# Side-chain changes in a nanobody directed at a putative integrase domain

The binder covers a largely helical surface of the target, where acidic and basic side chains lie close together, and extends onto a neighbouring loop with nonpolar residues. The target is a putative integrase N-terminal domain-containing protein from Pseudomonadota, and the binder is a 123-residue nanobody (VHH). All structures and binding outcomes described here are computed predictions rather than measurements.

Target sequence: MDDLTYTLRQLCQRNRDGSHATQADRLRALTLVSRQLREAGFRQMRAGSLKGKHVDTLVERWQAEGLSTGTLKNRMAHLRWWAEKVGKAGIIPADNARLGIPERQHVTNADKSKTLGDAL

Starting binder: EVQLVESGGGLVQPGGSLRLSCAASGFTIDSSRRIGWVRRAPGKGEELVAYIGIRYGYTWYADSVKGRFTISADISKNTAYLQMNSLRVEDTAVYYCARRVYDDETDLFIIYWGQGTLVTVSS

Here is the predicted structure of the unmutated complex.
Amino acid sequence: MDDLTYTLRQLCQRNRDGSHATQADRLRALTLVSRQLREAGFRQMRAGSLKGKHVDTLVERWQAEGLSTGTLKNRMAHLRWWAEKVGKAGIIPADNARLGIPERQHVTNADKSKTLGDAL
Amino acid sequence: EVQLVESGGGLVQPGGSLRLSCAASGFTIDSSRRIGWVRRAPGKGEELVAYIGIRYGYTWYADSVKGRFTISADISKNTAYLQMNSLRVEDTAVYYCARRVYDDETDLFIIYWGQGTLVTVSS
């Protein structure tokens, strides 16, 4: 069992939010998420290592897989739960409609403007 | 340094076609997370037109252009393209290429924009 899967299991065990069915679904979803991050090359993670690049990678994969709206929403809910539990809720927009292009400016040079919470 | 240069805009009749190009310099497009096109029509706000996710090949299109526009990337030419077919007067806008990348130092996404290319669809 890799460190991310192990530490995510511990996170779920320490934070028994929701019904028993919800907790079981969360564990299954986060176990899948751990595998998909490893497949994308993120191999030395723990639950606290979550960053915006991991969320972006997962979302792009799920969009390319053509998952139903319901499945995507469910996976995003578990990602938001994970982010919140590790103190990183700000890396994921509050709703799924905000997964589009971040704030932009009309310049030809690089613009390192801060990404707003309504864009990823 | 990092630049996006759009080309291929111009005047075209309704029903015509144009191919926009977005030539990248200062980075390779295969390192990008997403590259896409945003347009701004006179009297309207900005509209995300299309994007391509380089890693998994996911393409997204606004409903207003779906079936008529095709986004692609040619890594060997370091260029993204927007093929625009069956153009309508409503497609008249300045089209901007935009690239989204992740900055490890700040844990934020950074957007790079081009200067835009004008597309006019008129009789």

Numbering is sequential along each chain and follows no antibody scheme. Each round modifies the reference, meaning the best design so far, and is compared with it.

Round 1. Tyr112Val replaces a CDR3 tyrosine that has no stable contact with the target. Predicted target binding is essentially preserved in this mutant, and the starting design remains the reference. Val112 also finds no steady partner. The binder shifts, bringing its Arg34 and Tyr51 against target Leu120 and its Leu48 against target Leu116, with no evident net benefit.

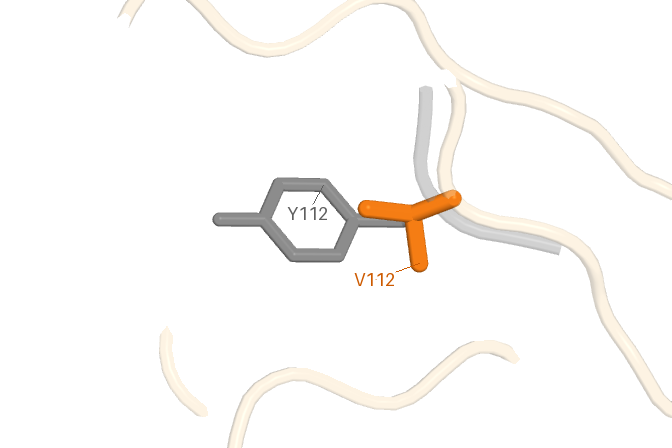
Tyr112Val is shown with the old binder laid onto the new pose, the old side chain gray and the new one orange; target residues, blue in the close-ups, are here too distant to be drawn. Here and below, any dashes link polar atoms that lie close in one sampled model; a bond that most other predictions lack is treated as absent in the text.

Round 2. Tyr58Ala removes a CDR2 ring that rests on target Gln63 and Ala64. Compared with the reference, it produces tighter predicted binding and is carried forward. Ala58 touches the same residues, while the binder resettles so that its Arg55 and Tyr56 form backbone hydrogen bonds to target Glu60 and its Arg34 bonds to the backbone of target Ala119. The smaller side chain probably lets CDR2 sit closer to the helix.

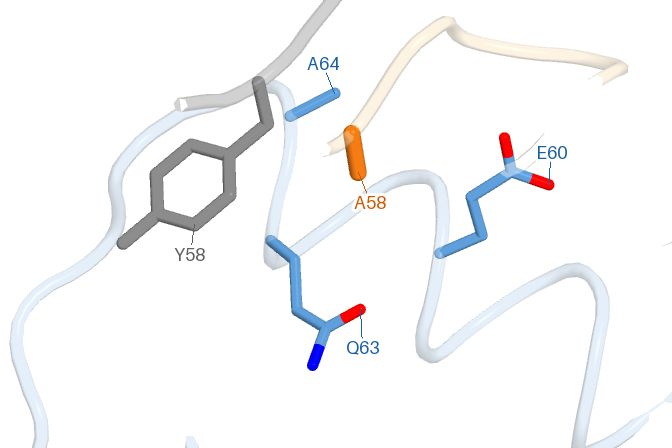
Tyr58Ala is shown with target Glu60, Gln63 and Ala64.

Round 3. Arg34Gln alters a CDR1 residue that forms a salt bridge with target Asp56, bonds to the backbone of target Ala119 and lies against target Leu120. With this change, the modelled association seems to deteriorate sharply. Gln34 holds no lasting contact, and in the shifted pose binder Arg33 leaves target Lys53 and Thr57 for target Glu60. A shorter, neutral side chain presumably cannot replace the charge pairing with the aspartate.

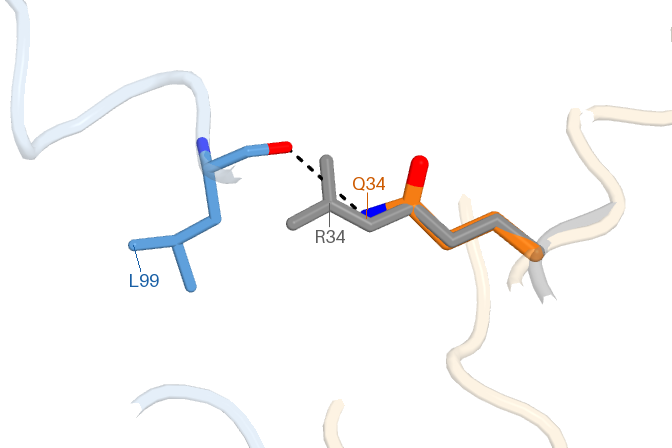
Arg34Gln is shown with target Leu99, the old binder laid onto the new pose.

Round 4. Tyr102Phe/Asp107Asn changes two CDR3 residues: Tyr102 rests on target Gly52 and Lys53, and Asp107 touches target Lys51 and bonds to the backbone of target Gly52. The variant is predicted to be strongly affinity-reducing. It cannot be placed reliably on the target, so its contacts are unknown. The lost hydroxyl, the lost negative charge near the target's lysines, or both may be responsible.

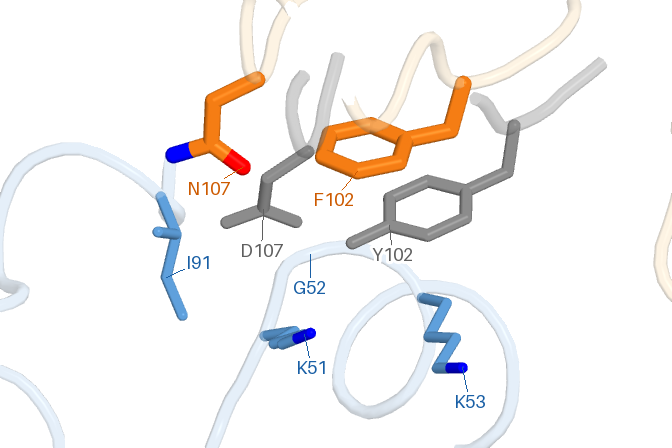
Tyr102Phe/Asp107Asn is laid onto the earlier design's pose, beside target Lys51, Gly52, Lys53 and Ile91.

Round 5. Tyr102Glu puts an acid in place of the ring that covers target Gly52 and Lys53. Computed target binding is greatly diminished in this mutant. No dependable arrangement of the complex emerges. Although lysines are nearby, a negative charge apparently does not substitute for the tyrosine's flat packing surface.

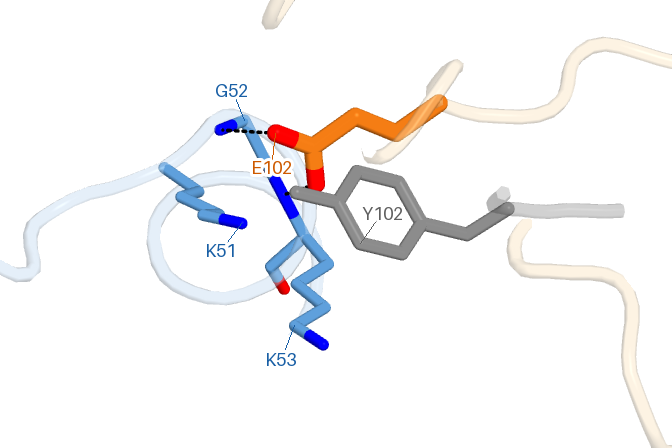
Tyr102Glu is shown with target Lys51, Gly52 and Lys53.

Round 6. Ser32Asn/Arg33Tyr modifies CDR1, where Ser32 has no steady partner and Arg33 touches target Lys53 and Asp56, bonding to the backbone of the first, forming a salt bridge with the second and also bonding to target Thr57. The pair produces roughly equivalent predicted binding and is not kept. Neither new residue engages the target steadily, but the pose moves and binder Asp107 gains a salt bridge with target Lys51. Binder Arg33 thus appears replaceable despite its contacts.

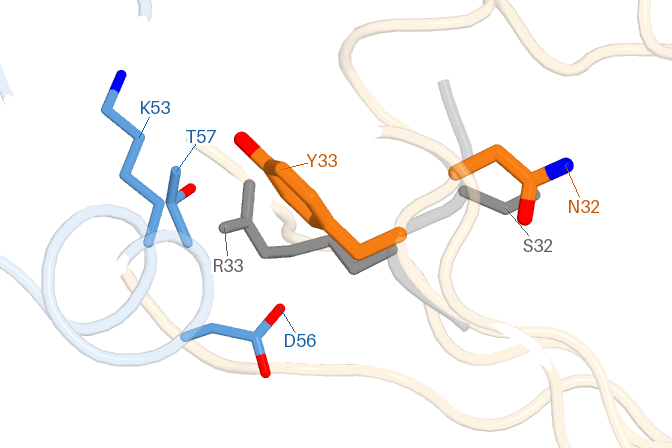
Ser32Asn/Arg33Tyr is shown with target Lys53, Asp56 and Thr57, the old binder laid onto the new pose.

Round 7. Arg33Tyr/Ala58Tyr removes the same arginine and restores the ring where binder Ala58 meets target Gln63 and Ala64. With these changes, the modelled association seems to hold, and the reference stays. Tyr33 only grazes target Lys53, Asp56 and Thr57, Tyr58 keeps the alanine's partners, and binder Arg55 loses its backbone bond to target Glu60. Since undoing round 2 should carry a cost, Tyr33 may be compensating.

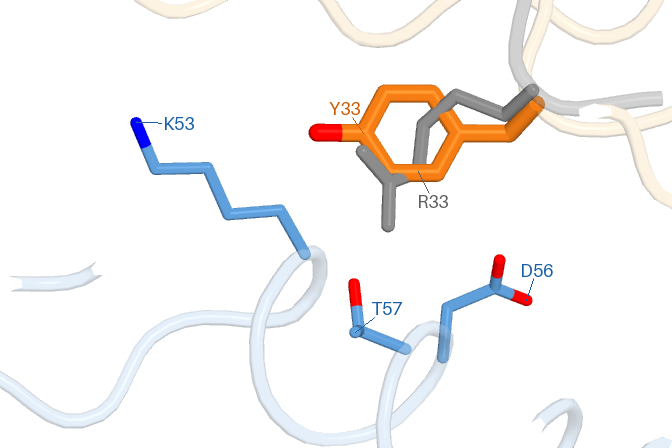
Arg33Tyr is shown with target Lys53, Asp56 and Thr57.

Round 8. Tyr56Met replaces a CDR2 residue that lies across target Thr57, Glu60 and Arg61 and makes a backbone hydrogen bond to that glutamate. For the complex, this is computed to be a strongly affinity-reducing change. The binder's position becomes uncertain. A flexible chain probably cannot cover this stretch of helix as the broad tyrosine ring does.

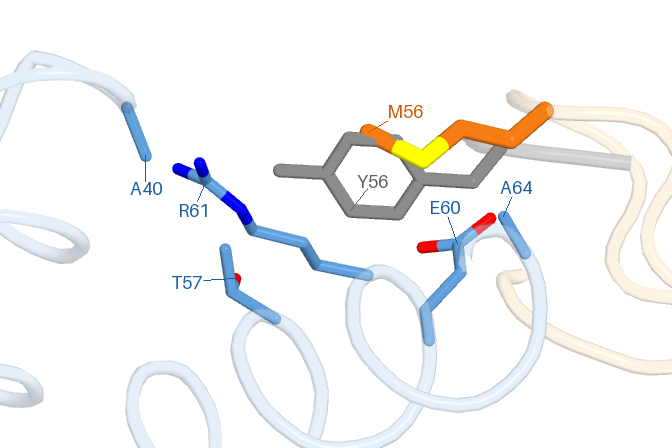
Tyr56Met is shown with target Ala40, Thr57, Glu60, Arg61 and Ala64.

Round 9. Phe109Tyr adds a hydroxyl to a CDR3 ring that sits against target Gly52 and Asp56. The mutant's predicted target binding is much diminished. Tyr109 forms hydrogen bonds to the glycine's backbone and to the aspartate, but binder Arg34 loses its salt bridge with that aspartate. The hydroxyl may compete for the carboxylate and displace a more valuable interaction.

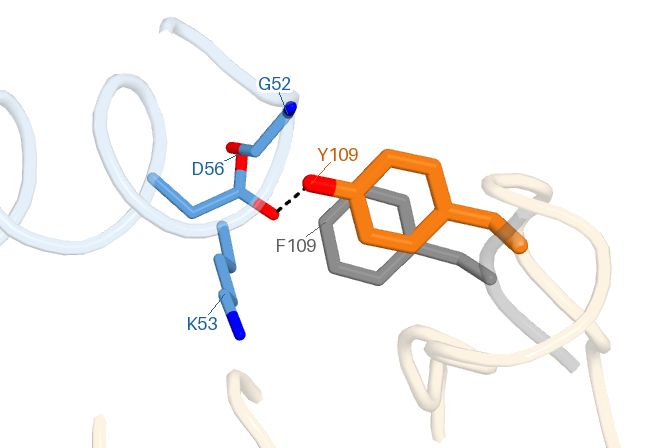
Phe109Tyr is shown with target Gly52, Lys53 and Asp56.

Round 10. Tyr56Leu substitutes a branched aliphatic side chain for the ring on target Thr57, Glu60 and Arg61. Relative to the reference, it produces far looser predicted binding. The complex has no well-defined geometry. As with methionine, hydrophobicity alone seems insufficient on this polar patch.

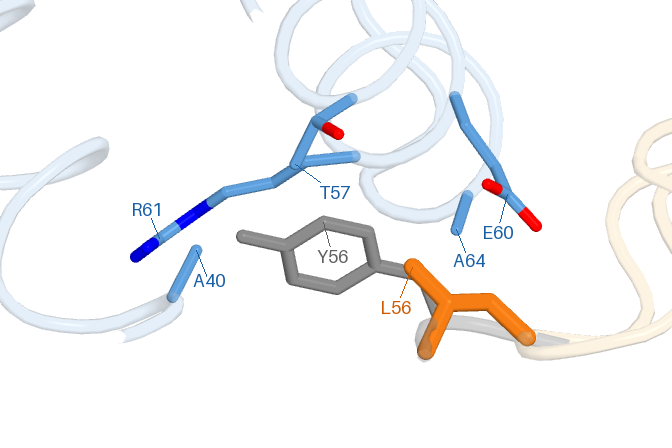
Tyr56Leu is shown with target Ala40, Thr57, Glu60, Arg61 and Ala64.

Round 11. Arg55Gly deletes a CDR2 side chain that lies along target Ala40 and Thr57 and bonds to the alanine's backbone. With this change, the modelled association seems to deteriorate severely. Gly55 retains only the backbone bond to target Glu60, and as the pose shifts, binder Arg33 loses its hold on target Lys53 and its packing against target Asp56. Lost side-chain contacts and a more flexible loop may both contribute.

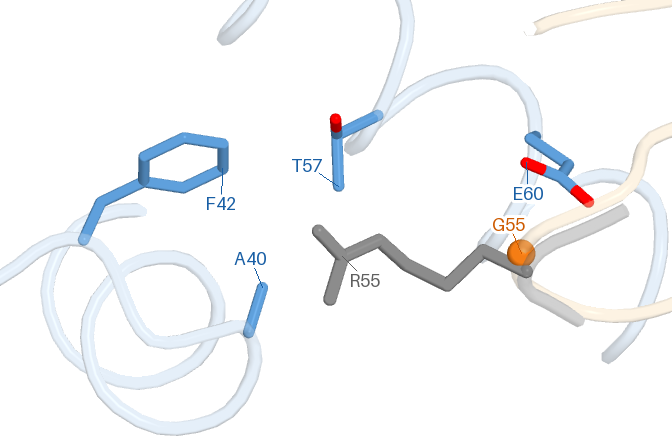
Arg55Gly is shown with target Ala40, Phe42, Thr57 and Glu60.

Round 12. Arg33Tyr/Arg55Gly removes both the arginine on target Lys53, Asp56 and Thr57 and the one that reaches target Ala40. The variant is predicted to be affinity-reducing, though less so than Arg55Gly alone. Tyr33 has no stable partner, and Gly55 again keeps only its backbone bond. In the altered pose, binder Leu48, Tyr96 and Leu108 meet target Ile101, Arg104 and Ser113, respectively, while binder Arg34 loses its bond to target Ala119 and binder Tyr56 leaves target Thr57. The new packing may partly offset the losses.

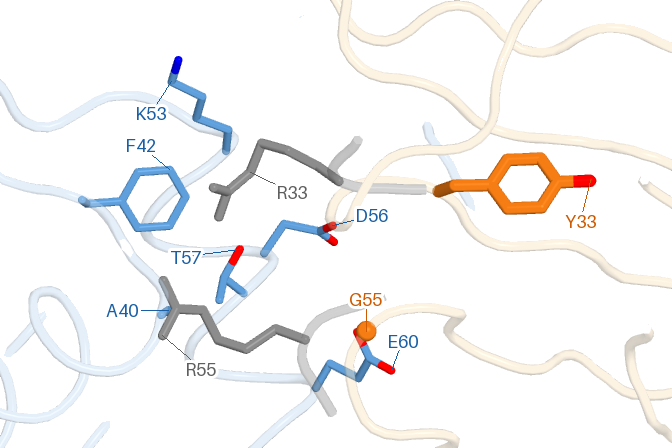
Arg33Tyr/Arg55Gly is shown with target Ala40, Phe42, Lys53, Asp56, Thr57 and Glu60.

Round 13. Tyr56Ile/Ala98Leu replaces the ring on target Thr57, Glu60 and Arg61 and enlarges a CDR3 alanine that just brushes target Leu120. Expected target binding is greatly diminished in this mutant. No trustworthy placement is obtained. Rounds 8 and 10 suggest that losing the tyrosine could be enough, leaving the effect of Leu98 unresolved.

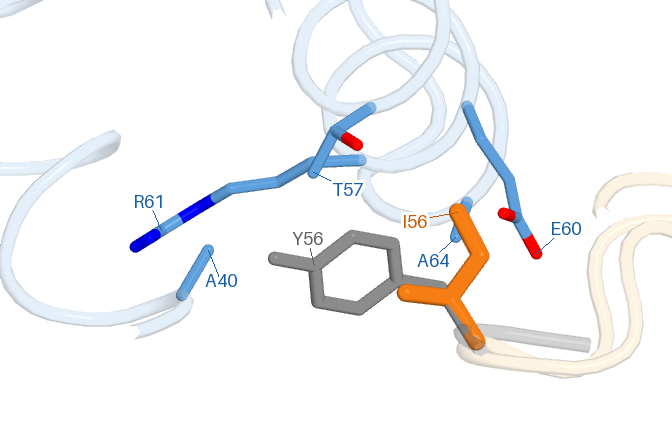
Tyr56Ile is shown with target Ala40, Thr57, Glu60, Arg61 and Ala64, the variant laid onto the earlier design's pose.

Round 14. Tyr56Asp exchanges the same ring, next to target Glu60 and Arg61, for a short acid. Compared with the reference, it produces much looser computed binding. The binding mode is again unresolved. Repulsion from the glutamate is possible, but the missing tyrosine ring is the explanation common to every replacement at this position.

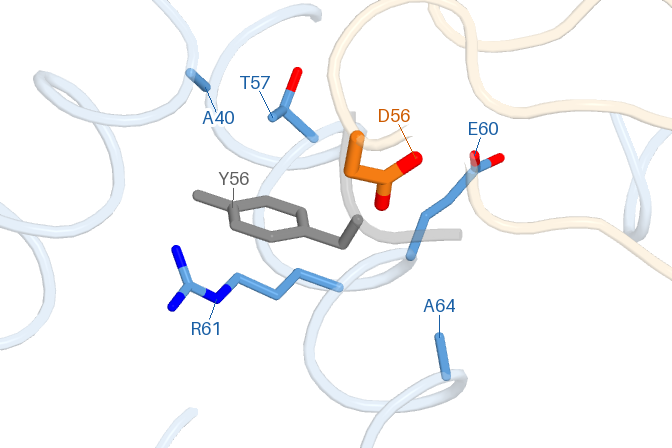
Tyr56Asp is shown with target Ala40, Thr57, Glu60, Arg61 and Ala64.

Round 15. Arg33Tyr/Arg100Met replaces two arginines that form salt bridges with target Asp56; the first also contacts target Lys53 and Thr57, and the second, in CDR3, target Leu120. With these changes, the modelled association seems to improve, and the variant becomes the reference. Tyr33 rests on target Lys53 and Met100 on target Pro102. The binder shifts so that its Arg34 and Tyr51 meet target Gly100 and its Trp60 meets target Ile101, giving up the bonds from its Arg34 to target Ala119 and its Arg55 to target Glu60. Less crowding of positive charge and better nonpolar packing are plausible reasons, but neither change can be credited alone.

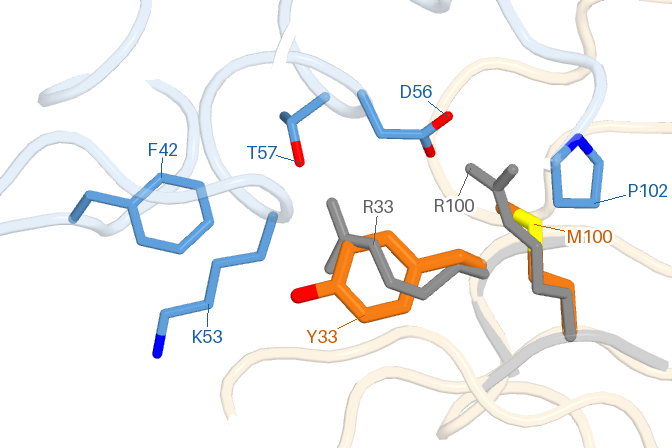
Arg33Tyr/Arg100Met is shown with target Phe42, Lys53, Asp56, Thr57 and Pro102, the old binder laid onto the new pose.

Round 16. Ile54Lys places a positive charge at a CDR2 position in marginal contact with target Glu60. It is predicted to be a strongly affinity-reducing change. Lys54 hardly reaches the glutamate and forms no salt bridge. The pose moves: binder Arg55 and Ala58 gain backbone bonds to target Glu60, but binder Trp60 and Tyr112 lose their packing on target Ile101 and Thr108, respectively. The isoleucine may help maintain the shape of CDR2.

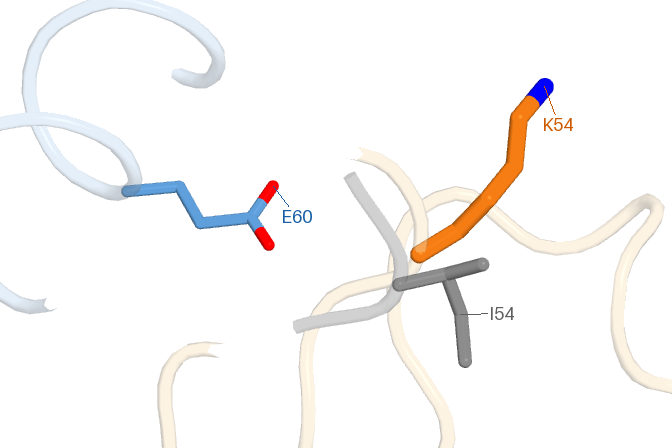
Ile54Lys is shown with target Glu60.

Round 17. Gly53His/Ala98Tyr enlarges a CDR2 glycine that skims target Glu60 and a CDR3 alanine that now has no steady target contact. Predicted target binding is far weaker in this mutant. Its position on the target is too uncertain for contacts to explain the result. Either ring might crowd the binder's own structure.

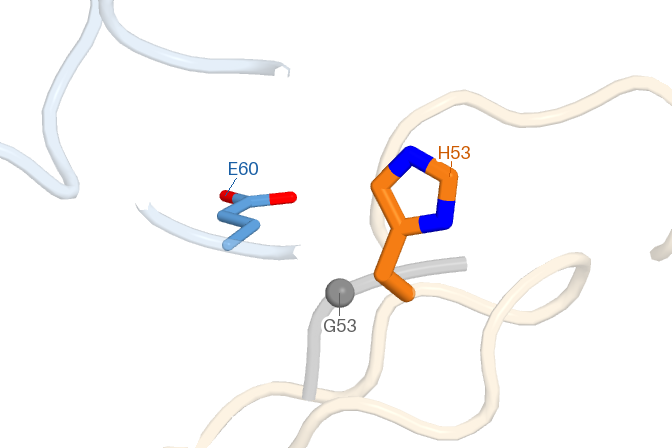
Gly53His is shown with target Glu60.

The best design overall is that of round 15, carrying Arg33Tyr/Tyr58Ala/Arg100Met. Its predicted binding is far better than that of the starting design, and its interface is modelled with confidence.

Final binder: EVQLVESGGGLVQPGGSLRLSCAASGFTIDSSYRIGWVRRAPGKGEELVAYIGIRYGATWYADSVKGRFTISADISKNTAYLQMNSLRVEDTAVYYCARMVYDDETDLFIIYWGQGTLVTVSS

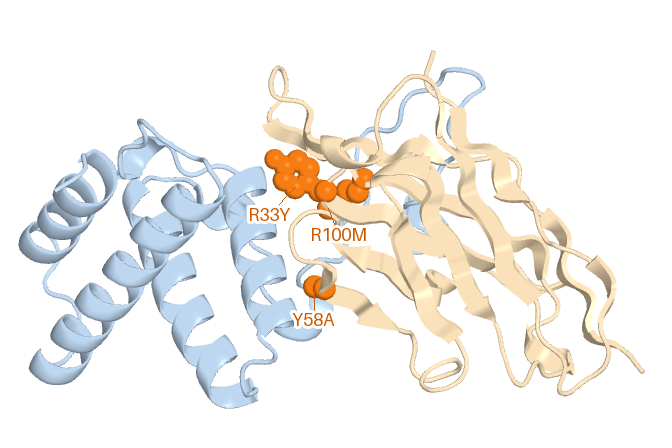
The whole final complex is shown with the target pale blue, the binder pale orange and the side chains that differ from the start as orange spheres.

The predictions favor a binder that keeps Tyr56 across target Thr57, Glu60 and Arg61, Tyr102 over target Gly52 and Lys53, Arg34 paired with target Asp56, and Arg55 reaching target Ala40. At binder position 109 they prefer phenylalanine, with no hydroxyl to compete for the aspartate. They also favor a small residue at binder position 58 and the uncharged combination of Tyr33 and Met100, which accompanies added packing on the target loop from Gly100 to Pro102. Binder Asp104 and Asp107 complement target Lys53 and Lys51, although neither is tested alone. The changes to avoid, by these predictions, are aliphatic or acidic replacements of binder Tyr56, an acid in place of binder Tyr102, shortening of binder Arg34 or Arg55, lysine at binder position 54, and bulky rings introduced together at binder positions 53 and 98.